# Mutating a helical minibinder against a xylose isomerase-like TIM barrel protein

The binder covers a patch made mostly of loops, with a few helical residues, on a xylose isomerase-like TIM barrel domain-containing protein. Lysines and arginines are plentiful there, mixed with prolines, aromatic rings and some acidic side chains.

Target sequence: MRMQLLVFSKMFQRLPLDEFGKLVAEMGFEGVDLTVRPGGYIPPQRVEEELPRAIEALKDRGLSVPMITTSITSVEDPYAEATFRTASECGVRYLKLGYWRYEGFGRLRTQIEKARKRLKEIQVLSRRYGVTAAIHIHSGMYLTAEPAIVAEILEGFDPDLVGAYIDPGHMVVEGGLAGWLMGLDVLSDKIRMVAVKDFAWFKEGGLWRAKVVPLGEGLVPWRRVFEILNRIGFEGPVSLHSEYEDLTLTELIEQTRRDLKYVKDILKTLG

Starting binder, 77 residues: MKLTPDEVYAEFLRMAKEAARAQSSGSPEAADDAAERVTDNFMEYVDDLISLGLLSPGDLTEEDLERVREEAREFLQ

Predicted starting complex, target first:
């Protein structure tokens, strides 16, 4: 098993599922990172009925669903166990957890402790159903914006039960030149999923803003990222996040094709 | 294609109702935890709508979002 190239369904979720599946299969993706959260393809309250149907429809197009993207942050979520169980029954191996927002100065240590208590309970679900849950690194006012904080949160957990979903794009937004590299280092034994997008900083209206740009046009040294992932023996989902602003569907499709080619070209050279 | 603030607020109410029904314990700690979870889930939903172009960044102000946080606590009391 090696790196599986998936499309994150978020930006396409206004298409009917079958049209989405046809489209991304024609682009050459191996599978789908399917949204199972409010406003996503699969509403959590209907997961037991709709997730198996969606997976079967995508399989009919030659697409696997190795991972799902959820908003679960606690076993107290009314659909947490149903989501883990249904994912397991459908052969989904990986589940992205939701986010805890960073509450600001003075709150960090308390929030880390609370997150760790929540993860202890989530690890029980992961073990029971054989599904790896993972924390996604996301820039901004999120508890999990910094890789070192994610490493502290994950300390002592089994990475095959509760691991890291790294995102070098968000990591360069928060950490600049060092963030992606030290983040890969500190999390190297915990990485179970990888998100792919690129960012650059722009000055708009007198304010600096990070925006998603085509792969290779931003701050992430993607060749170096994949070389390191290959060296540490990473195998698992690689989810392309086509989170571009203000693109038409046609423009989004074309850019997603270019991004997939970009990743494939790098991977070919890593033999 | 954009959602109105009322449509977005309806999703918050749905989340809060489901959290309230799922609570078997009436303890203040359980209610606070559920309110925090609902607030975090709602904020993620809002962020997703913005990234999809279905809601403009200014359509919900910081004051609106703080109001939602307080309402979640009150609803789950």
């Amino acid at each position: 098993m090696r790196m599986q190239l998936l499309v994150f369904s978020k930006m396409f979720q206004r298409l009917p599922l079958d049209e989405f599946g046809k489209l991304v299969a024609e682009m050459g993706f191996e599978g789908v990172d399917l949204t199972v959260r409010p406003g996503g393809y699969i509403p959590p309250q209907r997961v037991e009925e709709e997730l198996p149907r969606a997976i079967e429809a995508l399989k009919d197009r030659g697409l696997s669903v190795p991972m799902i993207t959820t908003s679960i942050t606690s076993v107290e979520d009314p659909y947490a166990e149903a989501t883990f169980r249904t994912a397991s029954e459908c052969g989904v191996r990986y589940l992205k957890l939701g986010y805890w927002r960073y509450e600001g100065f003075g709150r960090l240590r308390t929030q880390i402790e609370k997150a760790r208590k929540r993860l202890k309970e989530i690890q029980v679900l992961s073990r029971r159903y054989g599904v790896t849950a993972a924390i996604h690194i996301h820039s901004g006012m999120y508890l999990t914006a910094e890789p070192a904080i994610v490493a502290e949160i994950l300390e002592g957990f089994d990475p095959d039960l509760v691991g890291a979903y790294i995102d070098p794009g968000h990591m360069v937004v928060e950490g600049g030149l060092a963030g992606w590299l030290m983040g890969l280092d500190v999390l190297s034994d915990k990485i179970r999923m990888v998100a792919v997008k690129d960012f650059a900083w722009f000055k708009e209206g007198g304010l600096w803003r990070a925006k998603v740009v085509p792969l290779g046009e931003g701050l992430v040294p993607w060749r170096r990222v994949f070389e390191i992932l290959n060296r540490i023996g990473f195998e698992g989902p690689v989810s392309l996040h086509s989170e571009y602003e203000d693109l038409t569907l046609t423009e989004l499709i074309e850019q997603t094709r270019r991004d997939l080619k970009y990743v494939k070209d790098i991977l070919k050279t890593l033999g | 294609m954009k959602l109105t603030p009322d449509e977005v607020y309806a999703e918050f109410l749905r989340m809060a109702k489901e959290a309230a029904r799922a609570q078997s314990s009436g303890s203040p700690e359980a209610a606070d935890d559920a309110a925090e979870r609902v607030t975090d889930n709602f904020m993620e939903y809002v962020d997703d709508l913005i990234s999809l172009g279905l809601l403009s960044p200014g359509d919900l102000t910081e004051e609106d979002l703080e109001r939602v946080r307080e309402e979640a606590r009150e609803f789950l009391q």

Every structure and effect described here comes from computational prediction, not measurement. Each mutant is built on, and compared with, the parent sequence, meaning the best design so far.

## R37Y, D48L and L52N

All three sit in binder helix 2. R37 rests against target D77, D48 forms salt bridges with target K10 and R37, and L52 lies against target K10 and M11. The predicted interface is far worse than that of the parent sequence.

The mutant has no reliable docked position. Losing the D48 charge pairs is a plausible cause, but the three effects cannot be separated.

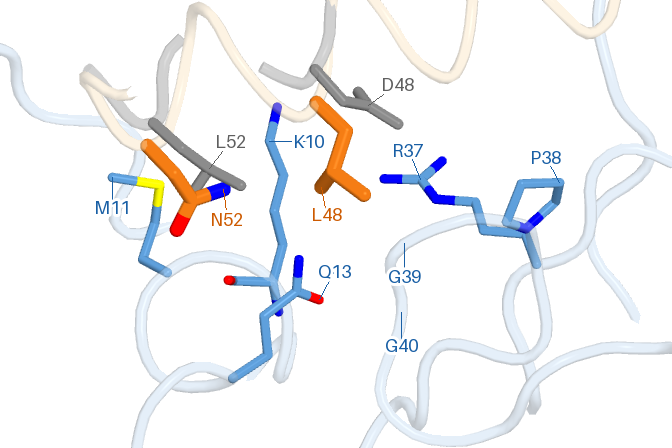
L52N and D48L overlaid on the earlier pose near target K10, M11 and R37, with old side chains gray, new ones orange and target residues blue. These views use one predicted model apiece and draw its polar contacts as dashes; the discussion ignores those that don't recur across predictions.

## P28T, V38I and L54E

Binder P28 and L54 lie in loops and V38 in helix 2, and none keeps a steady contact with the target. When these mutations are modeled, the complex is stabilized.

T28 and I38 still make no lasting contact, while E54 forms a salt bridge with target R14. That pair may explain the gain, although L54E is not tested alone. All three are carried forward.

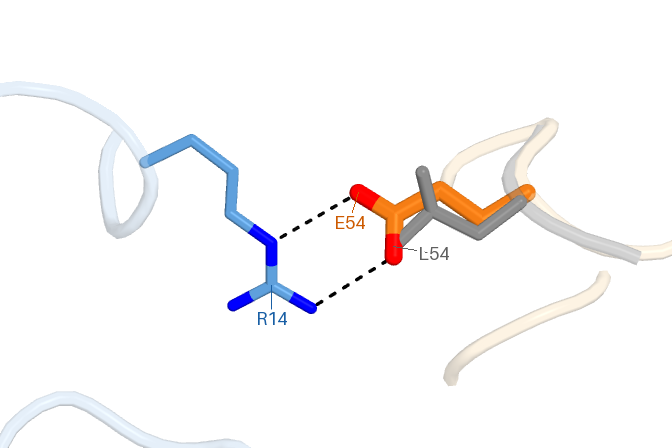
L54E beside target R14.

## E44I

Binder E44, in helix 2, pairs with target R37 and K96, hydrogen bonds to target S71, and nestles against target S71 and Y99. With E44I in place, predicted binding falls sharply.

No dependable pose emerges. Isoleucine offers neither a charge nor a side-chain hydrogen bond, so it probably leaves this polar site unsatisfied.

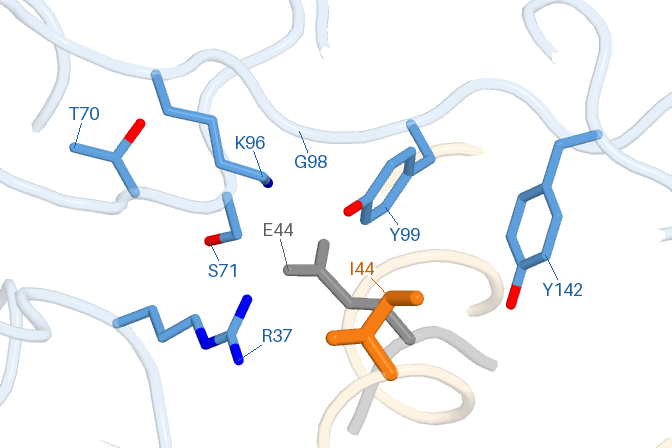
E44I among target R37, S71, K96 and Y99.

## D40A, M43D and L49D

In binder helix 2, D40 lies against target W100, M43 leans on target R101, and L49 grazes target R14. The consequence of this set is much weaker predicted binding.

The mutant cannot be placed with confidence. Aspartate might seem a good partner for target R101, but shortening positions 40 and 43 may sacrifice packing, and two new aspartates could weaken the helix.

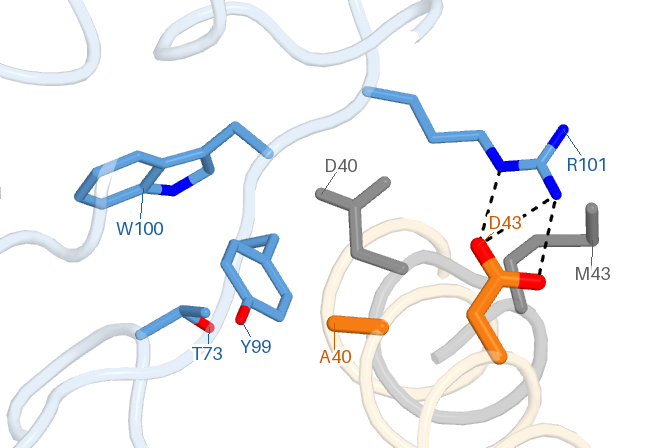
D40A and M43D near target W100 and R101.

## Y9R

Binder Y9, in helix 1, has no consistent partner on the target. The Y9R form is predicted to perform better than the parent sequence.

R9 has no partner either, but contacts shift elsewhere. Binder F12, A19 and M43 gain packing against target P38, Y79 and M141, respectively. Binder E18 lets go of target Y79, and binder D47 loses its salt bridge to target R101. The benefit seems indirect, and these exchanges do not clearly explain it. Y9R is kept.

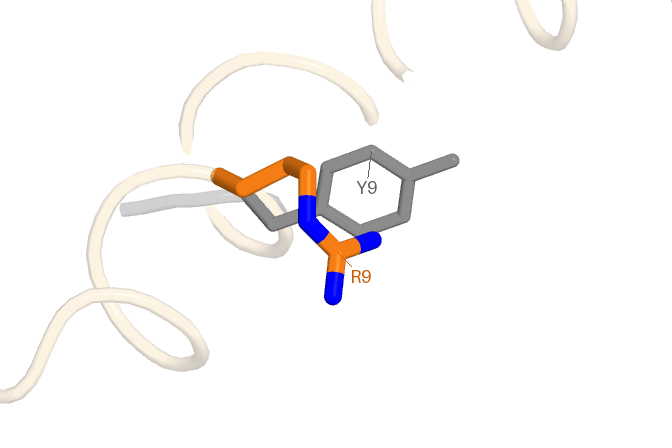
Y9R, with no target residue close enough to be drawn.

## S51V

Binder S51, late in helix 2, hydrogen bonds to target K10. The computed interface for S51V is much poorer than the parent's.

The docking becomes uncertain. Valine removes the hydroxyl and adds a branched, nonpolar group, which probably fits badly beside the charged tip of a lysine.

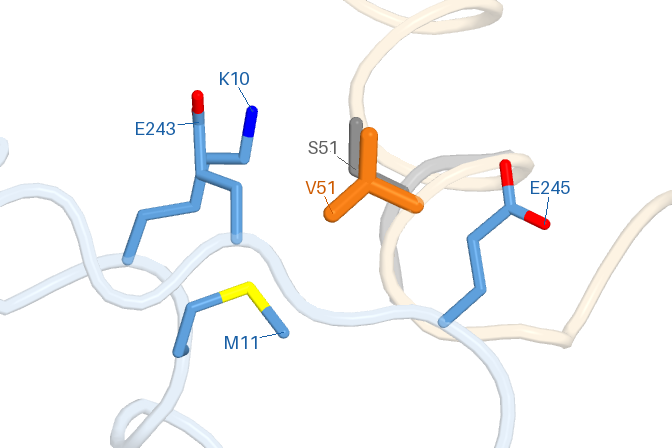
S51V near target K10, M11 and E243.

## F12Y, N41K and M43F

Binder F12, in helix 1, touches target P38. In helix 2, N41 hydrogen bonds to the backbone of target S71, and M43 fits against target R101, M141 and Y142. Modeling the three together strongly destabilizes the complex.

There is no trustworthy pose to inspect. Lysine may be too long to keep the backbone bond, and a rigid ring may not fit where flexible methionine does, but no single mutation can be blamed.

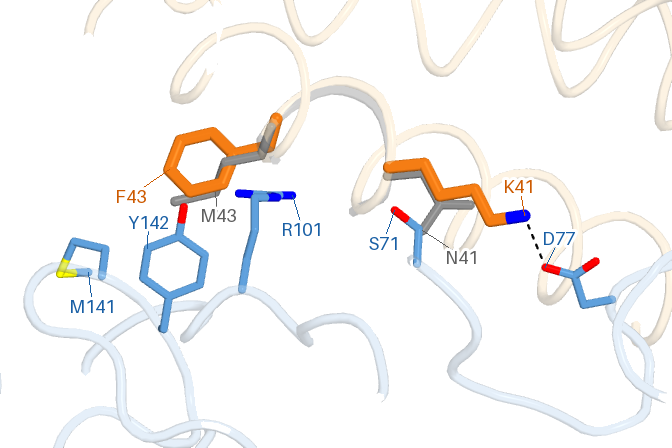
M43F and N41K near target S71, D77, R101, M141 and Y142.

## D47Q

In the parent sequence, helix 2 residue D47 hydrogen bonds to target Y142. With glutamine there, expected binding drops steeply.

Q47 only brushes target K10 and Y142. Binder R37, N41 and M43 also lose their contacts with target D77, S71 and M141, respectively. This suggests that the longer, neutral side chain disturbs how much of the helix is seated.

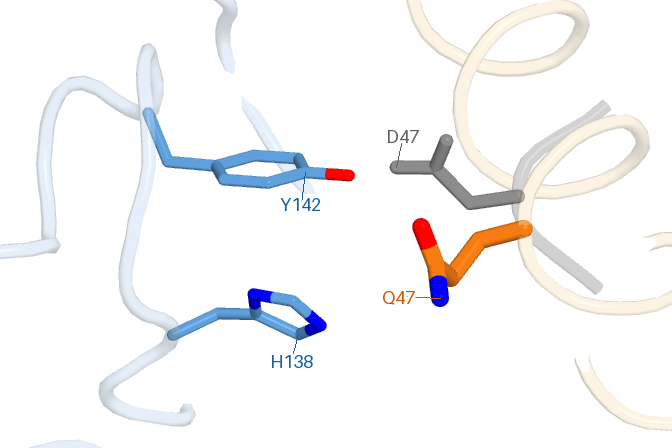
D47Q near target H138 and Y142.

## N41F

This mutation replaces only the helix 2 amide that bonds to the backbone of target S71. The result is a large loss of predicted binding.

The binder finds no convincing placement. A phenyl ring cannot supply that hydrogen bond and may also crowd the target loop.

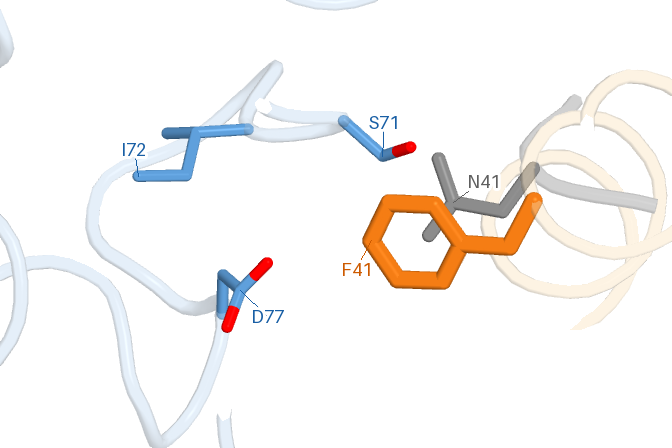
N41F beside target S71, I72 and D77.

## E36K, E44F and L52E

Along binder helix 2, E36 pairs with target K114 but sits near the like charge of target E103. E44 bridges target R37 and K96, and L52 touches target M11. This form is predicted to perform far worse than the parent sequence.

Its contacts cannot be read reliably. As with E44I, losing the carboxylate at 44 could be enough, though the two other changes may contribute.

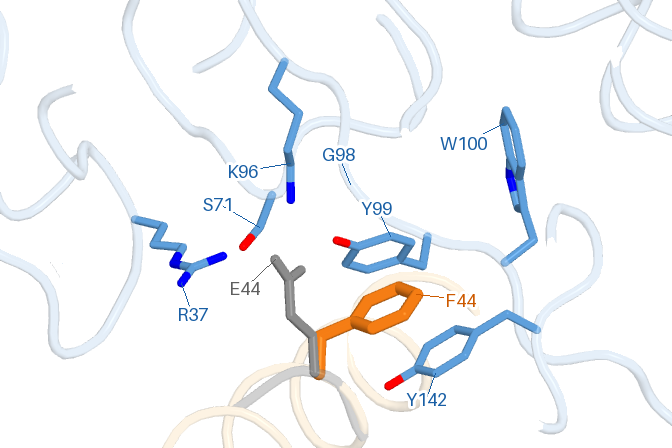
E44F overlaid on the earlier pose among target R37, S71, K96 and Y99.

## Q23K, Y45S and D48Q

Binder loop residue Q23 bonds to the backbone of target E76 and touches target P78. In helix 2, Y45 covers target P38 and D48 pairs with target K10 and R37. The mutant's modeled interface falls far short of the parent's.

No clear binding mode remains. This again removes the charge at 48, but losing the tyrosine ring or the backbone bond could matter as much.

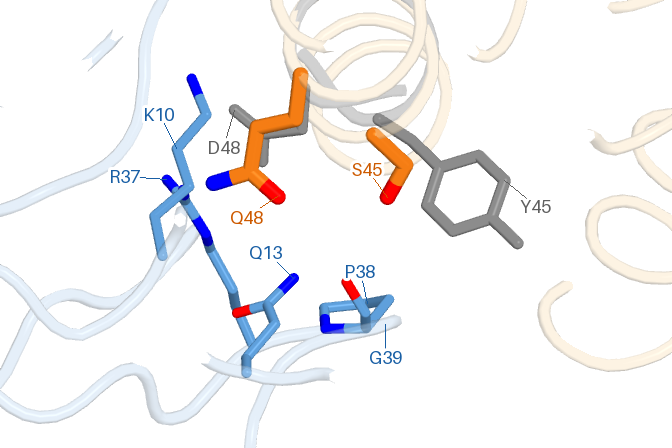
D48Q and Y45S overlaid on the earlier pose near target K10, R37 and P38.

## E44D

This mutation keeps the charge but trims one methylene from the helix 2 side chain that reaches target R37, S71, K96 and Y99. When E44D is modeled, the complex is greatly destabilized.

The pose is unresolved. Since isoleucine and aspartate both fare badly, the site probably needs glutamate's reach as well as its charge.

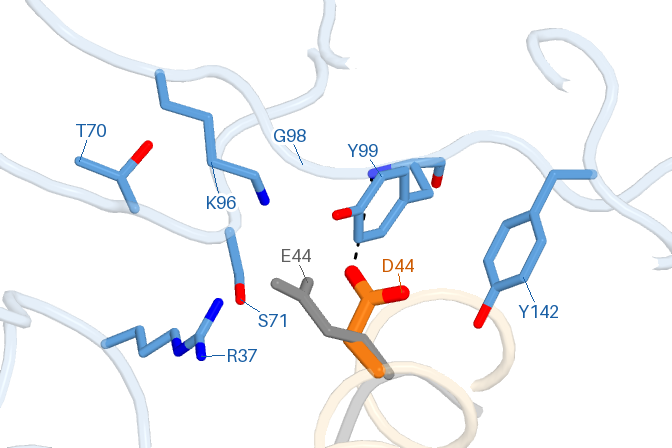
E44D among target R37, S71, K96 and Y99.

## E36A, D40E and L49D

In binder helix 2, E36 pairs with target K114 near target E103, and L49 skims target R14. D40 touches target W100 and hydrogen bonds to the backbone of target R101. With these mutations in place, computed binding falls a long way.

No credible pose results. A longer acid at 40 may overshoot its backbone partner. L49D also appears in an earlier losing mutant and might disturb the binder's fold, but it is never isolated.

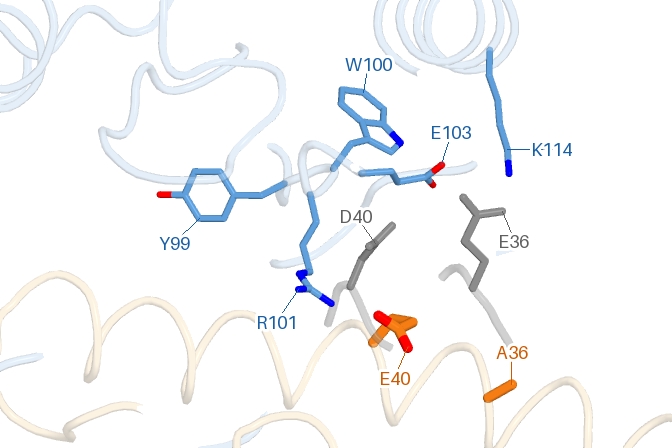
D40E and E36A near target W100, R101, E103 and K114.

## G58R

Binder G58 lies in the loop after helix 2 and makes no persistent target contact. The effect of G58R is improved predicted binding.

R58 makes no steady contact either. Elsewhere, binder A19 gains packing against target P78, binder E29 meets target E76 despite their like charges, and binder F12 leaves target P38. These mixed changes offer no clear explanation. G58R is kept.

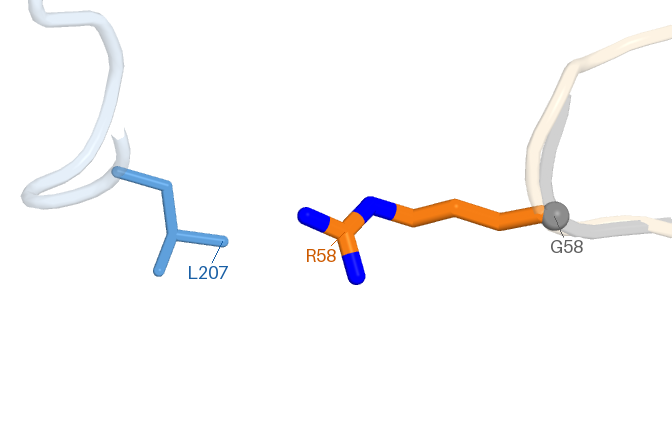
G58R with target L207.

## Y9R, P28T, V38I, L54E and G58R together

The best design overall carries these five mutations. It is predicted to bind far better than the starting binder, and its interface is modeled with confidence.

Final sequence: MKLTPDEVRAEFLRMAKEAARAQSSGSTEAADDAAERITDNFMEYVDDLISLGELSPRDLTEEDLERVREEAREFLQ

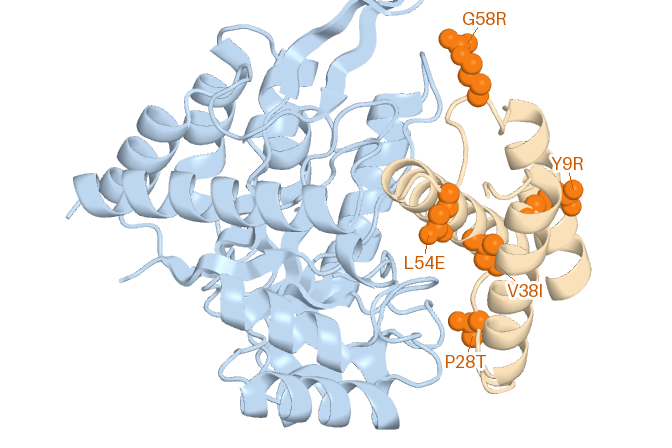
The whole final complex, with the target pale blue, the binder pale orange and the side chains that differ from the start as orange spheres.

## What this target wants from a binder

The predictions favor an acidic helix 2 with precisely placed polar groups. Single mutants give the clearest evidence: glutamate at 44 for target R37, K96 and S71, asparagine at 41 for the target S71 backbone, and serine at 51 for target K10. Aspartate is also preferred over glutamine at 47, although its bond to target Y142 is not evident in the final complex.

Combined mutants give weaker support for aspartates at binder positions 40 and 48, and for packing by binder M43, Y45 and L52. At the edge, glutamate at 54 appears to suit target R14.

Every predicted gain comes from mutating positions with no steady target contact beforehand, sometimes for unclear reasons. The predictions therefore favor exploring those positions, while avoiding hydrophobic replacements for the polar contacts of helix 2 and even modest changes such as E44D or D47Q.